The target is a peptidoglycan binding-like domain-containing protein from unclassified Candidatus Omnitrophota.

Target sequence: MSRIGQEASLDSQIGEVKQRLSVKQIQTALKNAGYFQGEVDGKMGKQTRQAIRDFQKANNLQVDGRVGKNTSKALLAYLENKVK

Starting antibody Fv, numbered sequentially along each chain: VH: EVQLQESGPSLVKPSQTLSLTCSVTGDSVSNLDLSWIRKFPGNKLEYMGYIHFTGSTYYHPSLKSRISITRDTSKNQHYLQLSSVTTEDTATYYCANLSGQYWGEGTLVTVSA VL: DIVLTQSPATLSVTPGDSVSLSCRASQSVLFMLHWYQQKSHESPRLLIKYADILESGIPSRFSGSGSGTDFTLSINSVETEDFGMYFCQQSGNDPRTFGGGTKLEIK

Predicted starting complex, target first:
């Protein structure tokens, strides 16, 4: 089936290719999920890393503060604004 | 290891408030996202709501007018209150963490005159 | 609410058979689909998280696949301890919802 790009192009590729989220995307998803209160500035600072760990614990992921494949799969839902 | 245990009445009369306690060991309630889930006769499961580790709550829209989920960090307990119960609230009630790693044993609550 | 439709409702098998259980969502949940087992008089037990990640401590004969709206739980070589109810659950949209379940029973 063709990829038309009607959903975010990010969504259509997640199942077959490792997803790399930018720091701004990570911060946006964490803010939408309620774990990040800082500015979406694209900087992987202490507040962002702590929000990653809080998100990982709450979502039954390895709590390592790193956004790998499994953490990205969970964060993706919050980039599409499905919650609220 | 985190362990959860429900307690409360097994029989409640219609129009009363159902009050259940979830006792938590192995971690603080302030470090966990904790939820209440119920299983009706016929094996239908319903996610009732949860309290985030920050203290913010989410309630199923159909229950929002009748449900309260709270916690007490000094007792390390998590609570469900469901007001104005009817026989349709008869179910086994579970506390669980939000991601479903840890579940209590469940407690059957019957709503009957 | 996102409706999760599980099929079949009941699956009768002999130990040693391999089986697949279906869960279909009424709209996309991306990868936010989880599988639970529940035996009589027990609490649910998480098997698979985020469509295809095996929960720690779960036997490798369980696996999951799918994304979006169509999901599958596979059990390779069913063992006698595997009989019971299986539920899918989505966390992609609130309210979080469960499927109606599939009963796996001995033939």
């Amino acid at each position: 089936m063709s990829r038309i790009g009607q959903e975010a192009s990010l969504d259509s590729q997640i199942g077959e290719v490792k997803q790399r989220l930018s720091v701004k995307q990570i911060q946006t998803a964490l803010k939408n999920a309620g774990y990040f209160q800082g500015e979406v500035d694209g900087k992987m600072g202490k507040q962002t890393r702590q929000a990653i760990r809080d998100f990982q614990k709450a979502n039954n992921l390895q709590v390592d503060g790193r956004v790998g494949k499994n953490t990205s799969k969970a964060l993706l839902a919050y980039l599409e604004n499905k919650v609220k | 290891e985190v362990q959860l245990q429900e307690s409360g009445p097994s029989l409640v009369k219609p129009s009363q408030t159902l009050s259940l306690t979830c006792s938590v060991t192995g971690d603080s309630v302030s470090n966990l996202d904790l939820s209440w889930i119920r299983k009706f006769p016929g094996n239908k499961l319903e996610y009732m709501g949860y309290i985030h580790f920050t203290g913010s709550t989410y309630y199923h829209p159909s229950l929002k007018s009748r449900i309260s989920i709270t916690r007490d960090t000094s007792k390390n307990q998590h609570y469900l209150q469901l007001s104005s119960v009817t026989t349709e609230d008869t179910a086994t009630y579970y506390c669980a963490n939000l991601s479903g790693q840890y579940w209590g044993e469940g407690t059957l609550v019957t709503v009957s005159a | 609410d996102i409706v999760l439709t599980q099929s079949p409702a009941t699956l009768s098998v002999t130990p040693g058979d391999s089986v697949s259980l279906s869960c279909r969502a009424s709209q996309s949940v991306l990868f936010m689909l989880h599988w639970y087992q529940q035996k009589s008089h027990e609490s649910p037990r998480l098997l698979i998280k985020y469509a295809d990640i095996l929960e720690s401590g779960i036997p490798s004969r369980f696996s999951g696949s799918g994304s979006g709206t169509d999901f599958t739980l596979s059990i390779n070589s069913v063992e006698t301890e595997d009989f019971g109810m299986y539920f899918c659950q989505q966390s992609g949209n609130d309210p979080r919802t469960f499927g109606g379940g599939t009963k796996l029973e001995i033939k």

All structures and binding effects here are computed predictions, not measurements.

## Round 1: Light-chain 32 and 94

True or false: light-chain Met32 to Leu and Asp94 to Ser would improve predicted binding. False, the variant does far worse, so the starting design remains the running best. Met32 rests against target Ala77, while Asp94 only grazes target Val83. The variant has no reliable modeled pose, but branched Leu may fit less well than flexible Met.

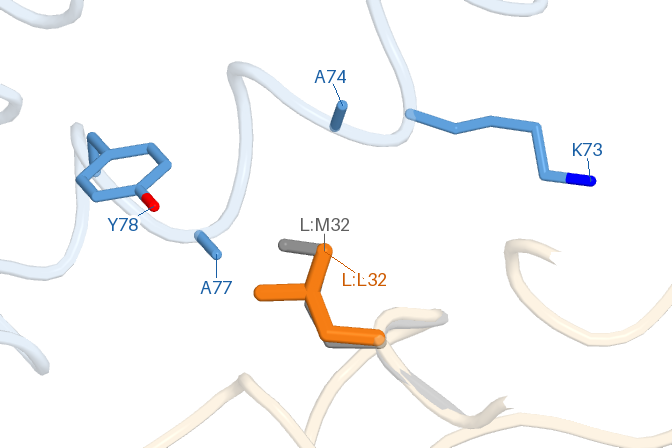
Light-chain Met32 to Leu, overlaid on the earlier pose near target Ala74 and Ala77, with the old side chain gray, the new orange and target residues blue. Each close-up shows one of several predicted models, with close polar atoms joined by dashes; some don't hold up in repeat predictions, and the text doesn't count them.

## Round 2: Light-chain 30 and 53

Are light-chain Leu30 to Ser and Ile53 to Val predicted to strengthen binding? No, it appears much weaker, and both are dropped. Leu30 lies against target Ala77 and Glu80, and Ile53 against target Asn70. Both replacements remove nonpolar bulk, which may explain why no convincing pose emerges.

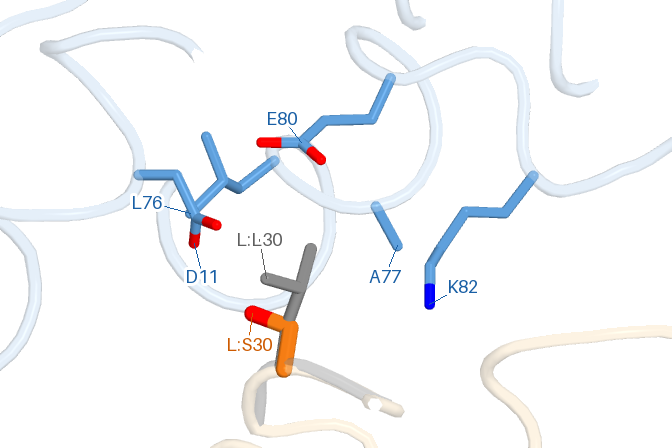
Light-chain Leu30 to Ser, overlaid near target Ala77 and Glu80.

## Round 3: Heavy-chain 55 and 99, light-chain 30

Would heavy-chain Gly55 to Arg and Ser99 to Ala, with light-chain Leu30 to Tyr, compromise the predicted hold? Unlikely; it tightens, making this the running best. Tyr30 keeps Leu's contacts and adds a hydrogen bond to target Glu80. Ala99 extends Ser's packing from target Asn59 to Asn60 as well. Position 55 makes no steady contact before or after, and no single replacement can claim the gain.

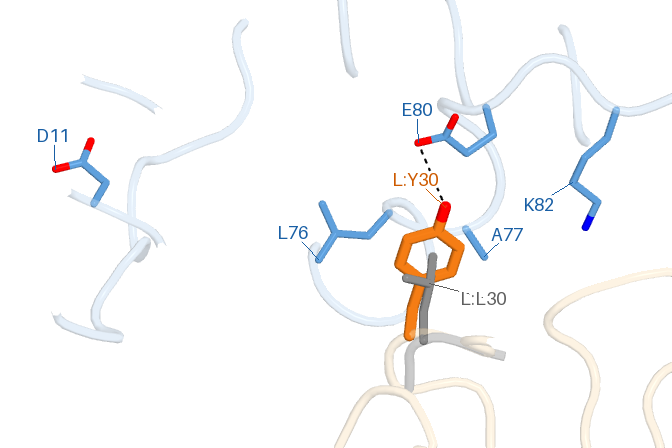
Light-chain Leu30 to Tyr near target Ala77 and Glu80.

## Round 4: Heavy-chain 98, light-chain 31 and 32

What do heavy-chain Leu98 to Glu and light-chain Phe31 to Tyr and Met32 to Gln do to predicted binding? They weaken it sharply and are discarded, with the pose unresolved. Leu98 has no steady contact, but Phe31 covers target Lys73 and Leu76, and Met32 covers target Ala74 and Ala77. Polar groups probably suit this largely nonpolar helix face poorly.

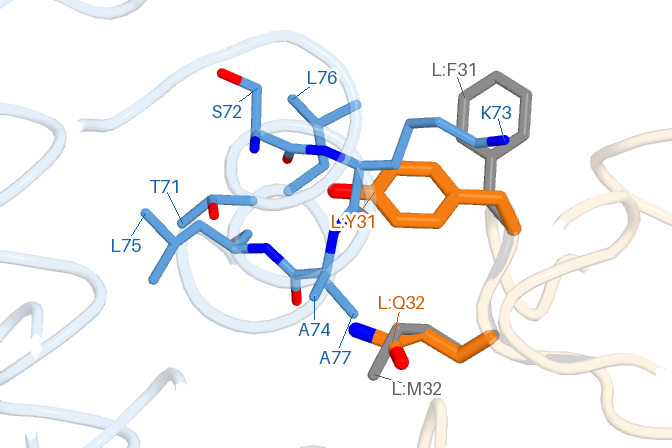
Light-chain Phe31 to Tyr and Met32 to Gln, overlaid near target Lys73, Leu76 and Ala77.

## Round 5: Heavy-chain 31, light-chain 93

Does predicted binding survive heavy-chain Asn31 to Glu and light-chain Asn93 to Asp intact? No, it falls steeply, and neither is kept. The asparagines only brush target Lys57 and Lys82, respectively. Acids beside lysines look attractive, yet no dependable pose forms, and the contacts do not explain why.

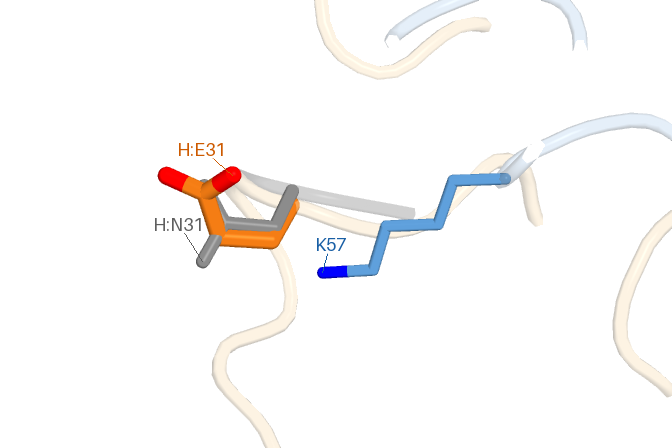
Heavy-chain Asn31 to Glu, overlaid near target Lys57.

## Round 6: Heavy-chain 99, light-chain 55

True or false: heavy-chain Ala99 to Val with light-chain Glu55 to Thr would beat the running best in predicted binding. False, it trails badly and is dropped. Ala99 nestles against target Asn59 and Asn60, and Glu55 hydrogen bonds to that same Asn60. The new pose is uncertain, but Val may crowd this loop, and Thr may not reach it.

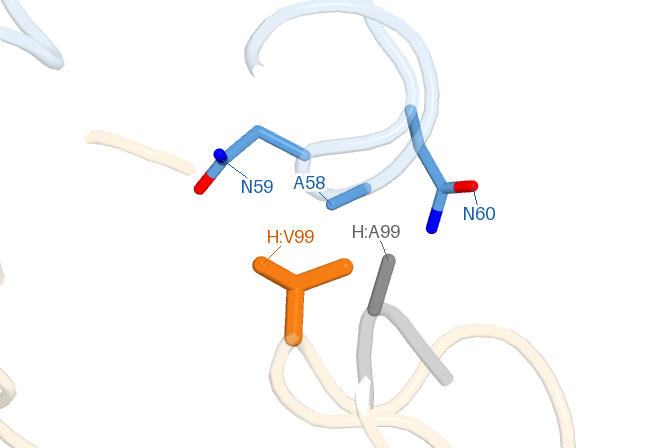
Heavy-chain Ala99 to Val near target Asn59 and Asn60.

## Round 7: Light-chain 31 and 49

Is the variant with light-chain Phe31 to Asp and Lys49 to Gln predicted to bind more strongly? No, far more weakly, so it is set aside without a settled pose. Asp removes the ring covering target Lys73 and Leu76. Lys49, a framework residue, hydrogen bonds to both the side chain and backbone of target Asn60, which shorter, neutral Gln may not manage.

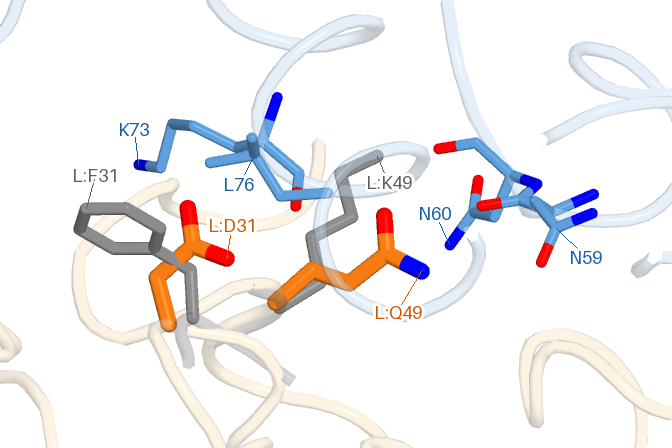
Light-chain Phe31 to Asp and Lys49 to Gln, overlaid near target Asn60, Lys73 and Leu76.

## Round 8: Heavy-chain 50, light-chain 30 and 32

Would heavy-chain Tyr50 to Arg, with light-chain Tyr30 to Phe and Met32 to Ile, loosen the predicted hold? Yes, severely, and none is kept. Heavy-chain Tyr50 only skims target Lys84. Phe lacks the hydroxyl for bonding to target Glu80, and Ile may sit awkwardly against target Ala74 and Ala77. With no trustworthy pose, the cause stays open.

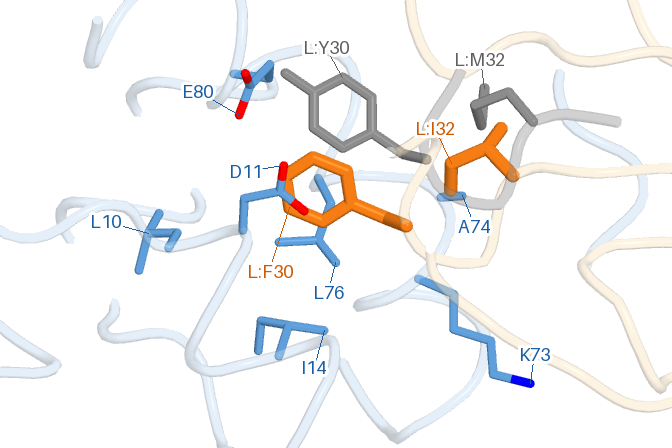
Light-chain Tyr30 to Phe and Met32 to Ile near target Ala74, Leu76 and Glu80.

## Round 9: Heavy-chain 53, light-chain 93

What do heavy-chain Phe53 to Ile and light-chain Asn93 to Arg do to predicted binding? They strengthen it, and both join the running best. Ile53 leans on target Tyr35 as Phe did, so that contact apparently needs no ring. Arg93 gives up Asn's glancing contact with target Lys82 and finds no steady partner. These contacts leave the gain unexplained.

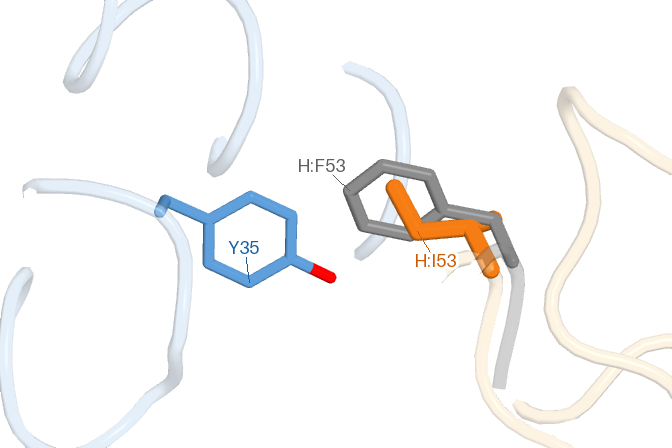
Heavy-chain Phe53 to Ile near target Tyr35, with the old binder laid onto the new pose.

## Round 10: Light-chain 28 and 50

Does predicted binding survive light-chain Ser28 to Phe and Tyr50 to Thr intact? No, it weakens, and the running best stands. Ser28 grazes target Leu10, whereas Phe28 packs against target Ile14. Tyr50 covers target Leu61 and Ala74 and hydrogen bonds with target Asn59 and Lys73, while Thr merely brushes Lys73.

Light-chain Phe31 also loses target Ile14, and Met32 loses target Ala77. New heavy-chain contacts, from Asn31 to target Lys57 and Ile53 to target Asp54, apparently cannot compensate.

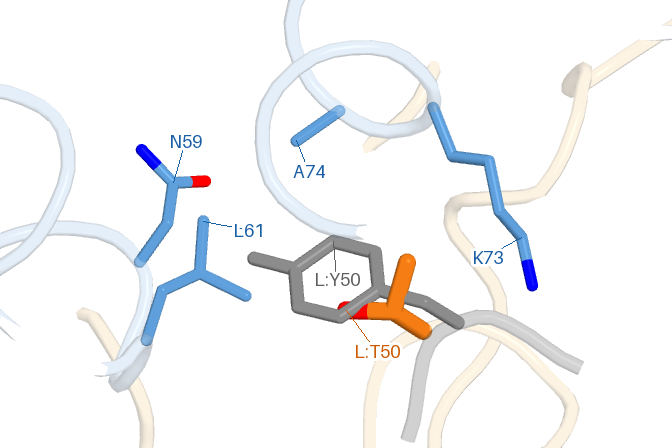
Light-chain Tyr50 to Thr near target Asn59, Leu61, Lys73 and Ala74.

## Round 11: Light-chain 32 and 93

True or false: light-chain Met32 to Lys and Arg93 to Asn would outperform the running best in predicted binding. False, they fall far short and are discarded, leaving no credible pose. Asn93 appeared in earlier running bests, so suspicion falls on Lys32, which brings a charge to where Met meets target Ala74 and Ala77.

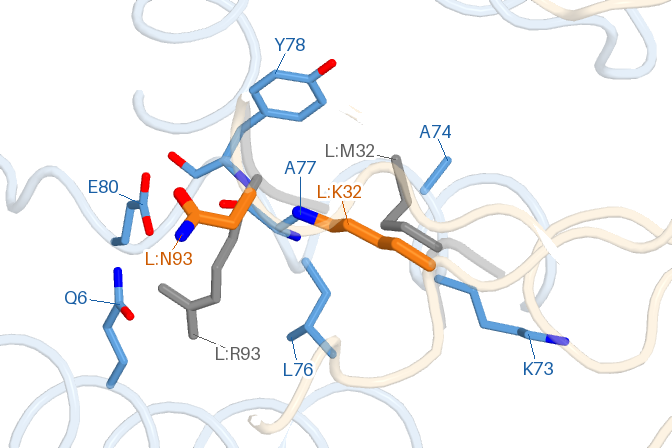
Light-chain Met32 to Lys and Arg93 to Asn, overlaid near target Ala74, Ala77 and Glu80.

## Round 12: Light-chain 31 and 49

Are light-chain Phe31 to Leu and Lys49 to Arg predicted to strengthen binding? No, it appears far weaker, and neither stays. The pose is uncertain, so shape is only a guess: Leu may not span target Ile14, Lys73 and Leu76 as Phe does, and bulkier Arg may disrupt the bonds to target Asn60.

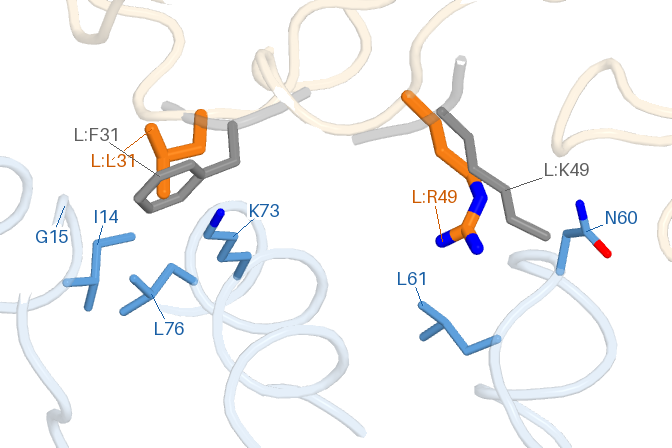
Light-chain Phe31 to Leu and Lys49 to Arg near target Ile14, Asn60 and Leu76.

## Round 13: Light-chain 30, 31 and 55

Would light-chain Tyr30 to Asn, Phe31 to Glu and Glu55 to Asp compromise the predicted hold? Yes, greatly, and all are dropped with no clear pose. Tyr30 now rests on target Gln13, Leu76 and Ala77, so losing both rings probably strips much of the nonpolar packing. Shorter Asp55 may also miss target Asn60.

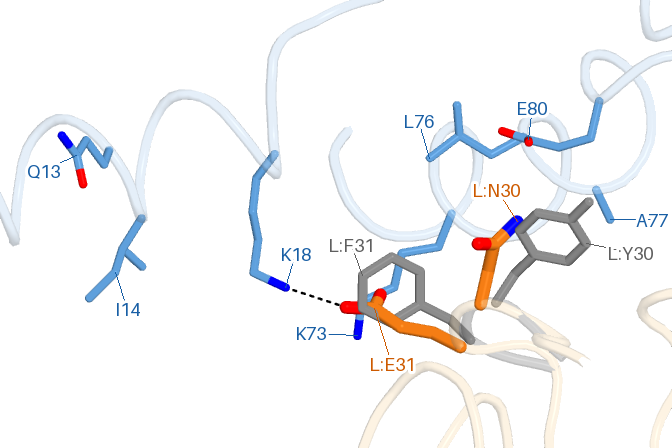
Light-chain Phe31 to Glu and Tyr30 to Asn near target Gln13, Ile14 and Leu76.

## Round 14: Heavy-chain 33, light-chain 32

What do heavy-chain Asp33 to Ser and light-chain Met32 to Ile do to predicted binding? They weaken it drastically and are not kept. Asp33 hydrogen bonds to target Tyr35, and Met32 lies against target Ala74 and Ala77. No firm pose emerges, as with the earlier Ile32 variant, hinting that branching is unwelcome there.

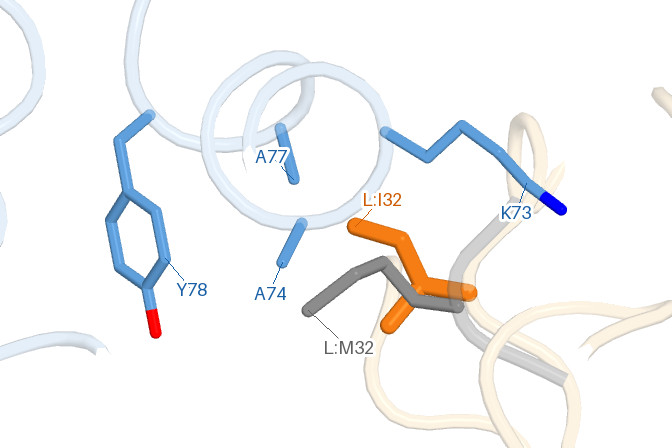
Light-chain Met32 to Ile, overlaid near target Ala74 and Ala77.

## Round 15: Heavy-chain 54, light-chain 30

Does predicted binding survive heavy-chain Thr54 to Lys and light-chain Tyr30 to Leu intact? Yes, and it improves, giving a new running best. Where Thr only grazes target Gly34, longer Lys packs against both Gly34 and Tyr35, and heavy-chain Arg55 now reaches target Ala33. This may outweigh two losses: Leu30 keeps only target Leu76 among Tyr's partners, and heavy-chain Asp33 no longer bonds to target Tyr35.

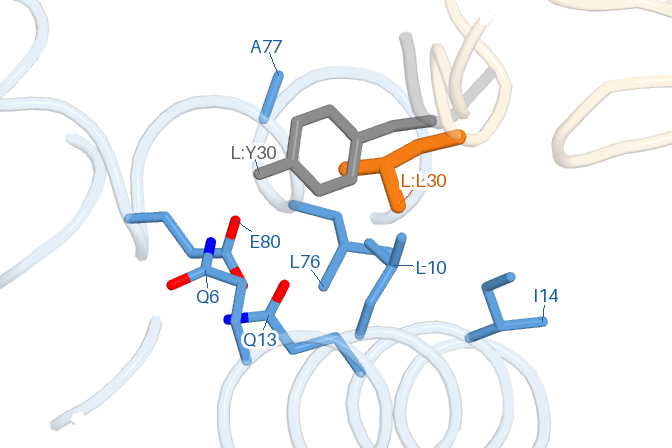
Light-chain Tyr30 to Leu near target Gln13, Leu76 and Ala77.

## Round 16: Heavy-chain 55 and 99, light-chain 50

True or false: heavy-chain Arg55 to His and Ala99 to Gly, with light-chain Tyr50 to Gln, would improve predicted binding. False, the variant lags far behind and is dropped, its pose undetermined. Each replacement threatens a contact: Arg55 with target Ala33, Ala99 with target Asn59, and Tyr50 with target Asn59, Leu61 and Ala74.

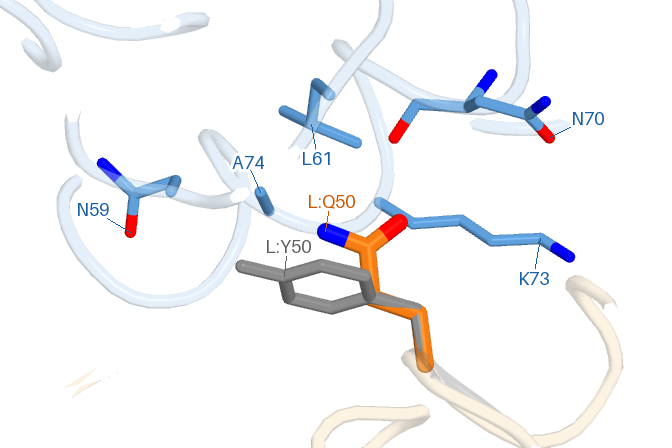
Light-chain Tyr50 to Gln, overlaid near target Asn59, Leu61 and Ala74.

## Round 17: Light-chain 31 and 52

Is the variant with light-chain Phe31 to Glu and Asp52 to Trp predicted to bind more strongly? No, much more weakly, so the running best stands. Glu31 takes over Asp52's salt bridge to target Lys73 but loses Phe's packing on target Ile14, Val17 and Leu76. Trp52 makes no steady contact.

The pose shifts, pulling heavy-chain Arg55 off target Ala33. Heavy-chain Asp27, Asp33 and His52 gain polar contacts with target Lys57, Tyr35 and Ala33, respectively, apparently too little to replace the nonpolar packing.

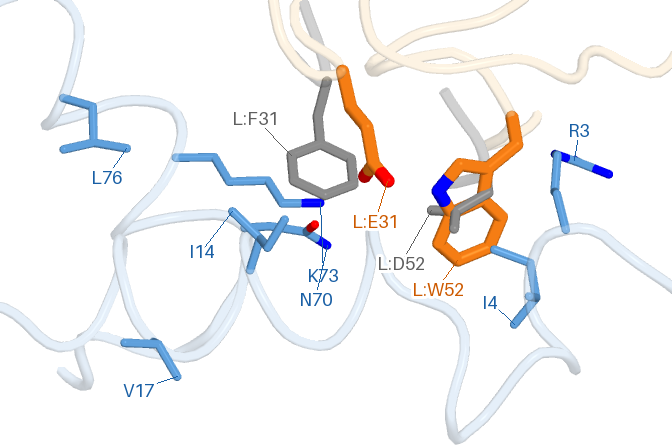
Light-chain Phe31 to Glu and Asp52 to Trp near target Ile14, Val17, Lys73 and Leu76.

## What the target wants

The overall best comes from round 15, with a confidently modeled interface and far better predicted binding than the start. It carries heavy-chain Phe53 to Ile, Thr54 to Lys, Gly55 to Arg and Ser99 to Ala, plus light-chain Asn93 to Arg.

Final design: VH: EVQLQESGPSLVKPSQTLSLTCSVTGDSVSNLDLSWIRKFPGNKLEYMGYIHIKRSTYYHPSLKSRISITRDTSKNQHYLQLSSVTTEDTATYYCANLAGQYWGEGTLVTVSA VL: DIVLTQSPATLSVTPGDSVSLSCRASQSVLFMLHWYQQKSHESPRLLIKYADILESGIPSRFSGSGSGTDFTLSINSVETEDFGMYFCQQSGRDPRTFGGGTKLEIK

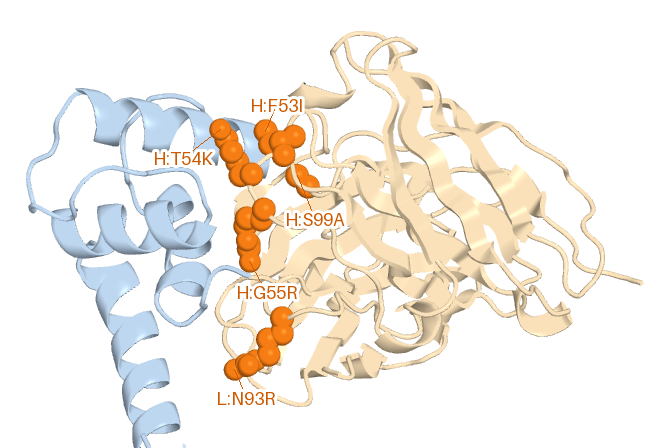
The final complex, target pale blue and binder pale orange, with side chains that differ from the start as orange spheres.

Because replacements always came in groups, individual preferences are inferences. On the target's helices, the predictions favor nonpolar light-chain residues: Phe31 over Ile14, Val17 and Leu76, unbranched Met32 against Ala77, and Leu or Tyr at position 30. Light-chain Tyr50 bridges target Asn59, Leu61 and Ala74, while Asp52 pairs with target Lys73.

Target Asn60 favors hydrogen-bonding partners, namely light-chain Lys49 and Glu55 and heavy-chain Gln101, with small heavy-chain Ala99 alongside. Target Ala33 to Tyr35 accommodate heavy-chain His52 and the long side chains of Lys54 and Arg55.

The predictions argue against adding polarity at light-chain 31 or 32, losing the light-chain Tyr50 ring, or disturbing the bonds to target Asn60, even with conservative replacements.